# Minibinder variants against a gamma-glutamylcyclotransferase AIG2-like domain-containing protein

Target sequence: MKEFMNPKADHVFIATYGSLRRNMQNFRVNANGGGEFVGMGKTDDKYNLYRYSGCYFPSVSLKHSSNDKQVVVDVFEAPVDGMEGAYDMLEGYPSFYNRTQIPVTLEDGRSVMAWIYHIDTEQSELIESGDWCEHNVEDYYKSL

Starting binder: SYLSKEDVKELLKEFSKEELEELLEAFQNYNSFKVLKIINEKGLPPYYYKRISSFYFQYPDEFQEIVDQ

Predicted structure:
Amino acid sequence: MKEFMNPKADHVFIATYGSLRRNMQNFRVNANGGGEFVGMGKTDDKYNLYRYSGCYFPSVSLKHSSNDKQVVVDVFEAPVDGMEGAYDMLEGYPSFYNRTQIPVTLEDGRSVMAWIYHIDTEQSELIESGDWCEHNVEDYYKSL
Amino acid sequence: SYLSKEDVKELLKEFSKEELEELLEAFQNYNSFKVLKIINEKGLPPYYYKRISSFYFQYPDEFQEIVDQ
Repeated sequence: MKEFMNPKADHVFIATYGSLRRNMQNFRVNANGGGEFVGMGKTDDKYNLYRYSGCYFPSVSLKHSSNDKQVVVDVFEAPVDGMEGAYDMLEGYPSFYNRTQIPVTLEDGRSVMAWIYHIDTEQSELIESGDWCEHNVEDYYKSL
Repeated sequence: SYLSKEDVKELLKEFSKEELEELLEAFQNYNSFKVLKIINEKGLPPYYYKRISSFYFQYPDEFQEIVDQ
């Protein structure tokens, strides 16, 4: 069976795929939550990544996988209180995004169970690459 | 259909002083339910949550300035 790396005591891993990623508009919120970058990776399972409702931020649905792609993520390690504070507050958990722990494999081969924020509603605009940052650099500039 | 930083700033100026003070307090106390309640009471779609929360975290001094006016 796959063995998962443990976070530091009272810490969690958070898999980010949109505005919280490095070089994206909300990257600094990781610091507000005490999150430190661990590595880039992909979700082990396949999930559809959408542009949410015409916005300059995406959503992942854990209920839809028709695109047959893993989602590219930046993983941060943060205190539980940081997740329950700044991260939850940014994402509007539990009323706007929900969050669930899922397996993620980092580029260096390490496996982690990471919290991912998700909205399980289909959207009209599918991000076919599974990578918001590669596909949507222009959209970032429009959000400024 | 897209909301820029400046569109969010102009939107926040449509809130009353009392509403802005409630929003600031809700963000400072990590009360996401209260933020969403205020958004619903203004008749705004739920995705405005993340536009406003993003503005608060990215531009906290400007958020405070809007509240103080």

All structures and binding effects described here were computed, so they are plausible estimates rather than measurements.

## Round 1: Q58->T

Binder Q58, in helix 4, rested against target Q25 and hydrogen-bonded to N26. Introducing Q58->T gave no real shift in predicted binding. Threonine only grazed target Q25, N26 and R28, while binder R51 gained a possibly compensating hydrogen bond to the target's S143 backbone. The starting design remained the current lead.

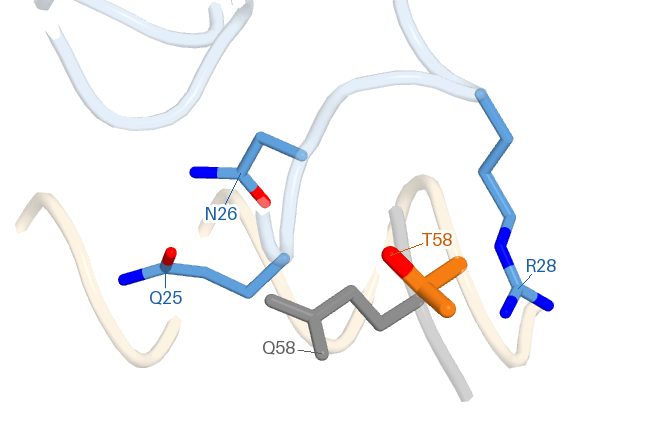
Q58->T near target Q25, N26 and R28, with the old side chain gray, the new one orange and target residues blue. Throughout, dashed lines are the polar contacts of just the one model drawn; the text counts only contacts that most of the models share.

## Round 2: A26->I

Binder A26, in helix 2, lightly brushed target M89. According to the structural model, A26->I sharply decreased binding, and it was dropped. Isoleucine added no contact, and binder V35 lost its packing against M89. A beta-branched side chain may have disturbed the local helix packing.

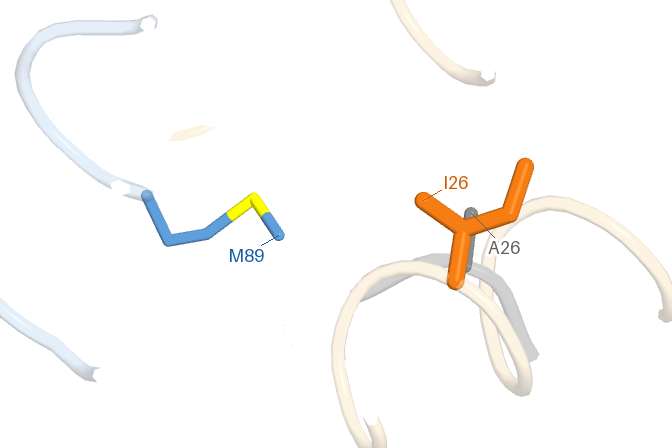
A26->I beside target M89.

## Round 3: S32->M

Binder S32, in helix 3, sat against target M89 and G92 and hydrogen-bonded to the Y93 backbone. With S32->M, the binder was predicted to bind far less avidly, so serine stayed. The variant could not be placed reliably. Methionine lacks the hydroxyl and was probably too long for this spot.

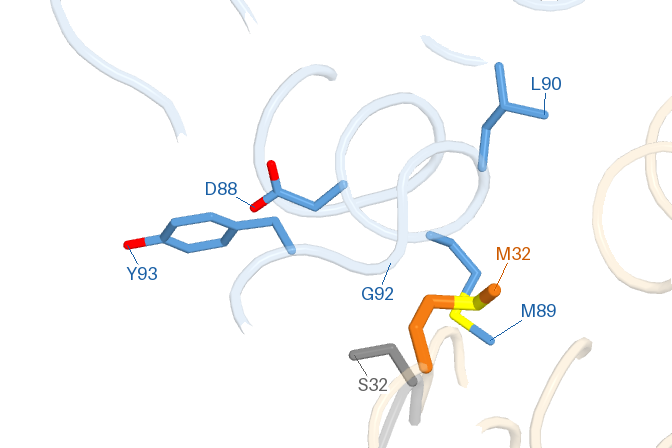
S32->M overlaid on the earlier pose, near target M89, G92 and Y93.

## Round 4: K5->Q

Binder K5, in helix 1, skimmed target S143 and L144. Were the binder to take on K5->Q, the prediction indicated, binding would hardly change. Glutamine made no consistent target contact, suggesting that the lysine had contributed little. The current lead stood.

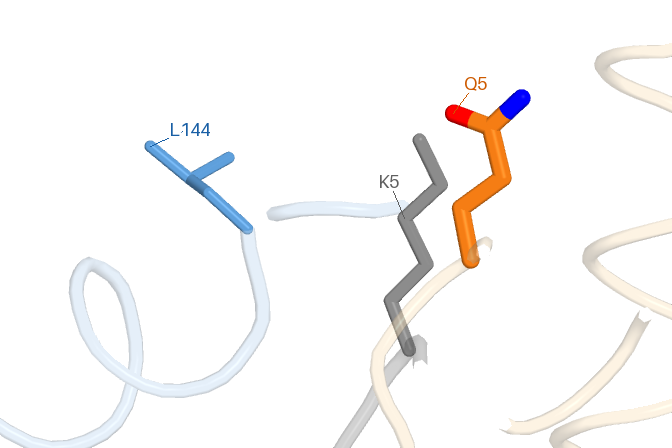
K5->Q near target L144.

## Round 5: S54->Q

Binder S54, in helix 4, hydrogen-bonded to target N26. Introducing S54->Q brought a decline in predicted binding, and it was set aside. Glutamine still bonded to N26 and also packed against it, so the contacts did not explain the decline.

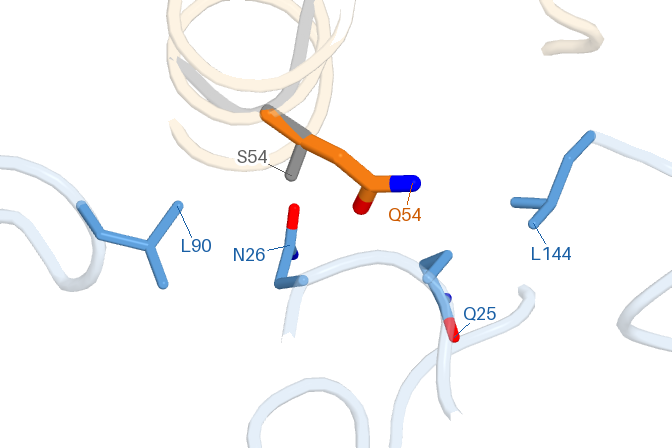
S54->Q with target Q25, N26, L90 and L144.

## Round 6: N31->R

Binder N31, in the loop before helix 3, made only glancing contact with target M89. According to the model, N31->R decreased binding, so asparagine stayed. Arginine touched M89 just as faintly, leaving no evident cause at the interface.

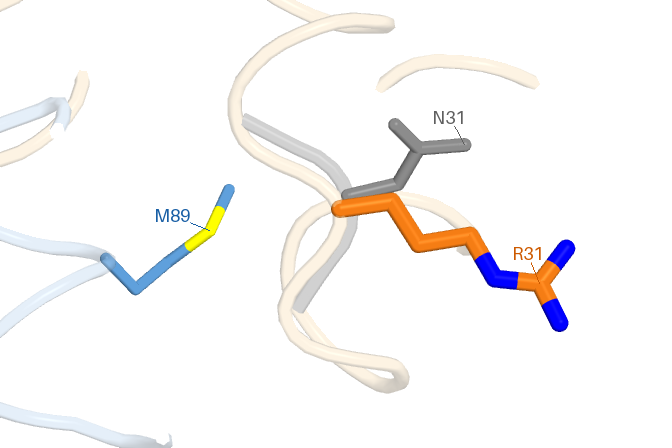
N31->R beside target M89.

## Round 7: F57->H

Binder F57, in helix 4, covered target V29, A86, M89 and L90. With F57->H, the binder was expected to bind much less avidly, and the mutation was discarded. Histidine held no stable contact with the target. Its smaller, polar ring probably suited this hydrophobic patch poorly.

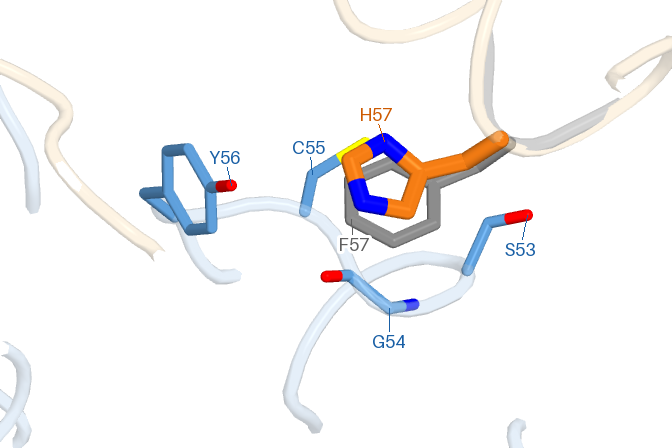
F57->H with the old binder overlaid on the new pose, near target S53, G54, C55 and Y56.

## Round 8: S53->D

Binder S53, in helix 4, lay against target L90 and hydrogen-bonded to its backbone. Taking on S53->D resulted in a large predicted loss of binding, so serine was kept. No dependable binding pose emerged. A carboxylate was probably costly to bury here, and it could not donate a hydrogen bond as serine could.

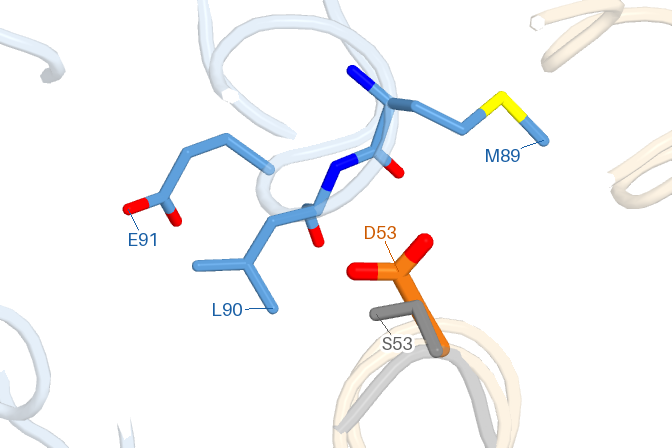
S53->D overlaid on the earlier pose, near target M89, L90 and E91.

## Round 9: Y2->P

Binder Y2, in the N-terminal loop, leaned on target Y56. Introducing Y2->P produced essentially no shift in modelled binding. Proline also met Y56, suggesting that an aromatic ring was unnecessary. Binder L3, V8 and F55 picked up contacts with target L144 without net benefit, and the starting design remained the current lead.

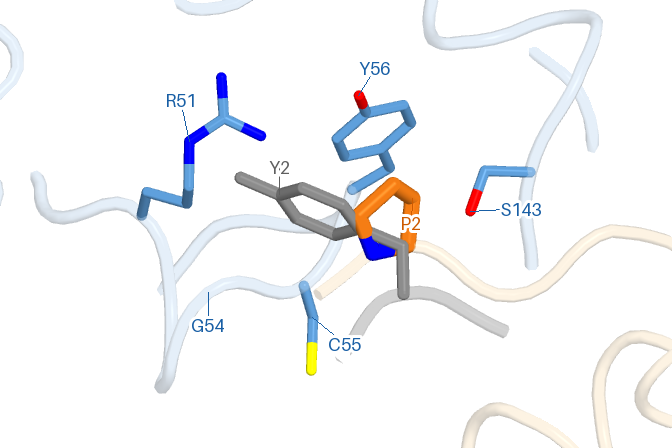
Y2->P near target G54, C55, Y56 and S143.

## Round 10: F33->S

Binder F33, in helix 3, packed against target P94. According to the structural model, F33->S greatly increased binding, and this variant became the current lead.

Serine merely brushed target S95, and binder V35 lost its contact with target M89. Elsewhere, target L144 gained packing from binder V8 and hydrogen bonds to its backbone from binder L3 and R51. Removing the bulky ring may have let the binder settle differently, although new L144 contacts had brought no benefit in round 9.

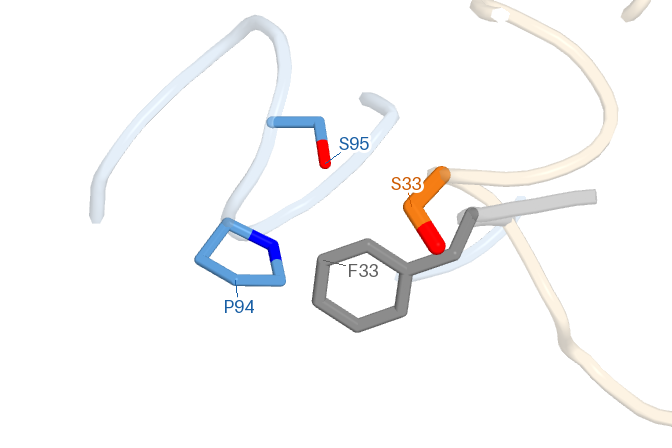
F33->S beside target P94 and S95.

## Round 11: Y49->S

Binder Y49, in helix 4, contacted target M89, E91 and G92 and hydrogen-bonded to the M89 backbone. With Y49->S, the binder was predicted to bind much as before, and tyrosine stayed. Serine scarcely reached target G92 and F96, and some contacts elsewhere lapsed. New hydrogen bonds from binder Y2 and S32 to the backbones of target K142 and D88, respectively, may have offset the losses.

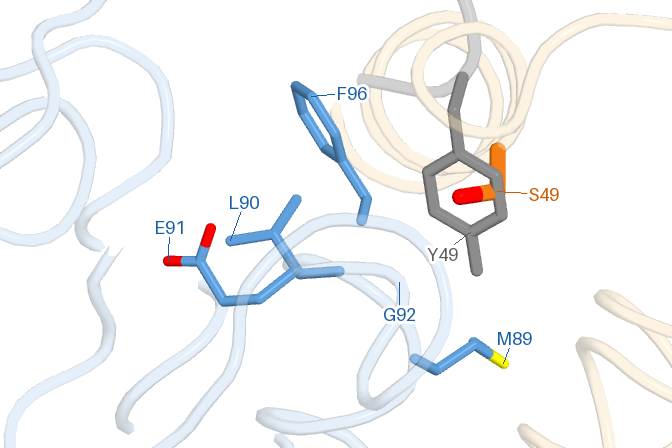
Y49->S with target M89, E91, G92 and F96.

## Round 12: R51->Y

Binder R51, in helix 4, lay along target L144 and hydrogen-bonded to its backbone. Taking on R51->Y resulted in improved predicted binding, and the mutation joined F33->S in the current lead.

Tyrosine nestled against target C55, F57 and L144 and hydrogen-bonded to the Y56 backbone. Binder S54 and Y59 also came to rest on L144. The ring probably suited these nonpolar neighbors better than a charged side chain did, while its hydroxyl could still engage the backbone.

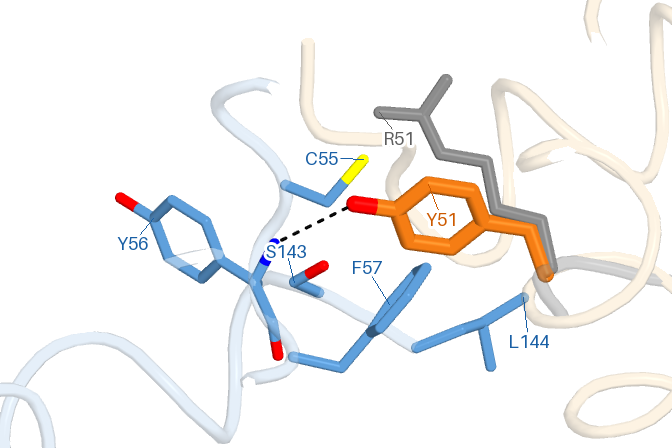
R51->Y among target C55, Y56, F57 and L144.

## Round 13: K50->E

Binder K50, in helix 4, packed against target F57 and L90 and formed a salt bridge with E91. Introducing K50->E gave a decline in computed binding, so lysine stayed. Glutamate still touched target F57 but put a negative charge near E91, probably turning attraction into repulsion. Binder L3 and V8 also lost their hold on the target's C-terminal end.

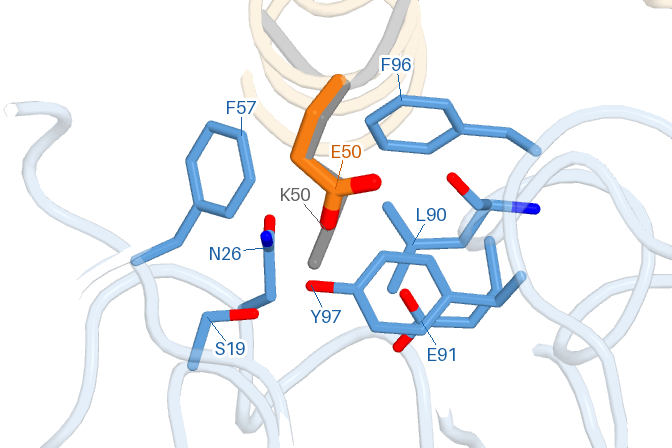
K50->E with target F57, L90 and E91.

## Round 14: L3->F

Binder L3, in the N-terminal loop, used its backbone to hydrogen-bond to target S143 and the L144 backbone. According to the model, L3->F left binding about the same, and the current lead stood. Phenylalanine preserved both bonds, consistent with an interaction that depended little on the side chain.

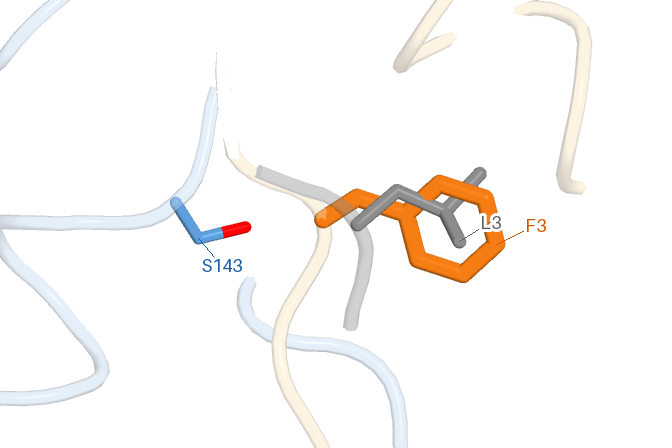
L3->F beside target S143.

## Round 15: F57->M

In the current lead, binder F57 still covered target V29, A86, M89 and L90. With F57->M, the binder was expected to bind less avidly, so phenylalanine stayed. Methionine reached V29, A86 and M89 and made a backbone hydrogen bond to target N32, but it missed L90. Binder Y51 also lost its bond to target Y56. A flexible hydrophobic chain seemed only a partial substitute for the broad, nonpolar ring.

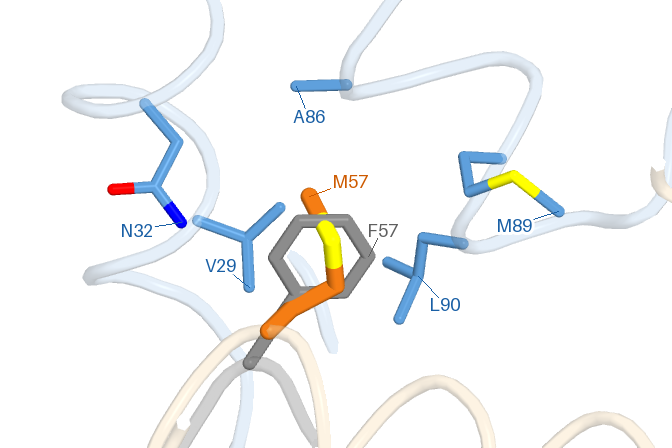
F57->M with target V29, N32, A86, M89 and L90.

## Round 16: L3->H

Binder L3 held target S143 and L144 through its main chain. Were the binder to take on L3->H, the model suggested, there would be no appreciable change in binding. Histidine kept the L144 bond and packed against target Y56 and S143, but binder Y2 lost those same packing contacts, apparently an even trade. Leucine was retained.

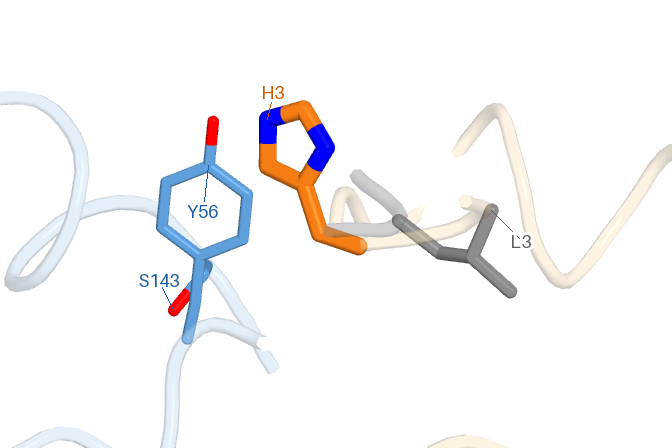
L3->H near target Y56 and S143.

## Round 17: Y2->A

Binder Y2 rested on target Y56 and S143 in the current lead. Introducing Y2->A gave no clear shift in predicted binding, and it was not carried forward. Alanine still touched Y56, though binder L3 lost its bond to S143. As with proline, a small side chain seemed sufficient.

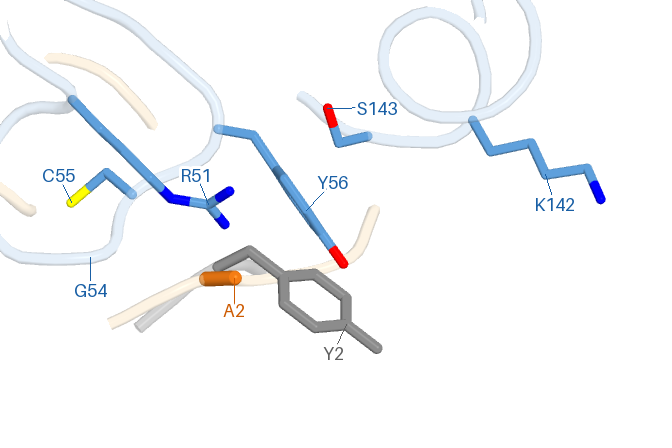
Y2->A near target Y56, K142 and S143.

## Round 18: K50->N

Binder K50 paired with target E91 while lying against target F57 and L90. According to the structural model, K50->N decreased binding, and it was dropped. Asparagine kept only the F57 contact, and neighboring binder Y51 lost its contacts with target C55 and Y56. Since neutral and acidic replacements both fell short, the salt bridge itself probably mattered.

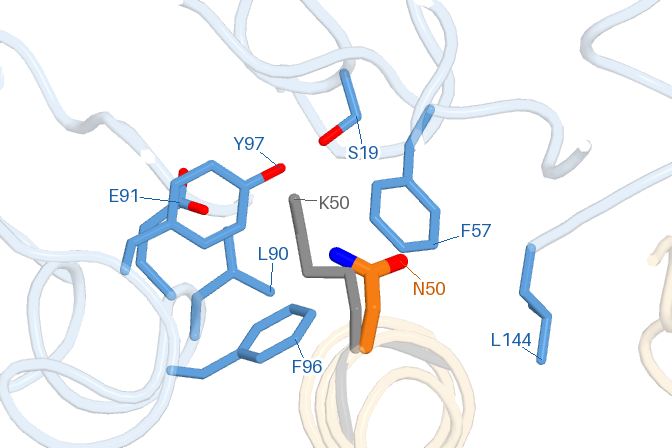
K50->N with target F57, L90 and E91.

## Round 19: A26->M

Binder A26 still sat at the fringe of target M89. With A26->M, the binder was predicted to bind about as before, and alanine stayed. Methionine likewise only grazed M89. This pointed to branching rather than size as isoleucine's problem, although the two were tried on different leads.

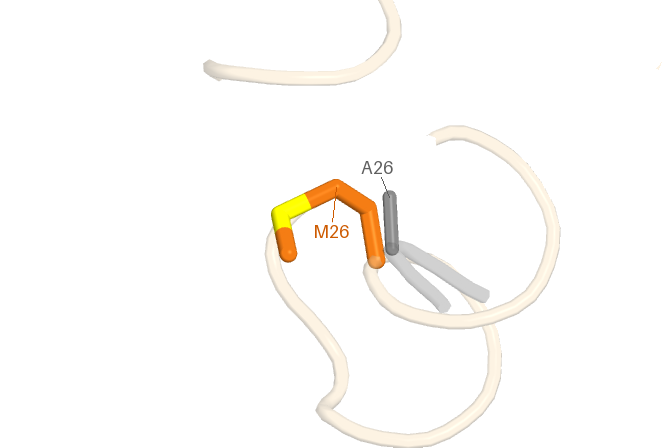
A26->M, with no target residue close enough to be drawn.

## The final design and what the predictions favored

The best design carried F33->S and R51->Y. It was predicted to bind far better than the start, with a confidently modelled interface.

Final binder: SYLSKEDVKELLKEFSKEELEELLEAFQNYNSSKVLKIINEKGLPPYYYKYISSFYFQYPDEFQEIVDQ

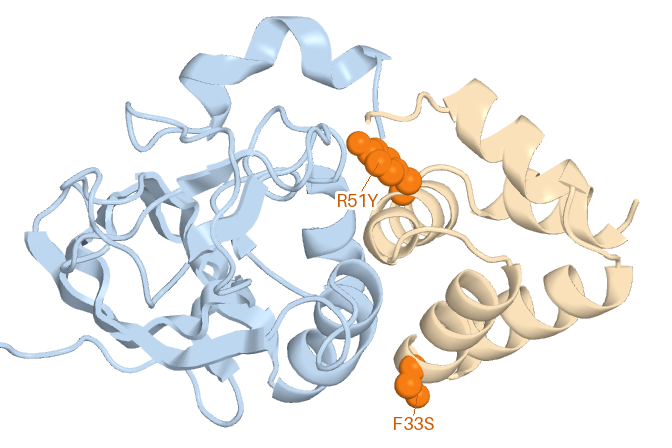
The final complex, with the target pale blue, the binder pale orange and the side chains from F33->S and R51->Y as orange spheres.

Binder helix 4 carried much of the interface. There the predictions favored phenylalanine at 57 for the hydrophobic patch of target V29, A86, M89 and L90, a positive lysine at 50 opposite target E91, and tyrosine at 51 against target C55, F57 and L144. They also favored small serines at binder positions 32, 53 and 54, which hydrogen-bonded to target Y93, L90 and N26, respectively, and serine over phenylalanine at 33.

The binder's N-terminal loop held target S143 and L144 largely through its backbone. Binder positions 2, 3, 5, 49 and 58 tolerated the replacements tried.

The predictions argued most strongly against histidine at binder position 57, a long side chain at 32, a negative charge at 53 and beta-branched isoleucine at 26. They also disfavored losing the positive charge at 50, methionine at 57, glutamine at 54 and arginine at 31.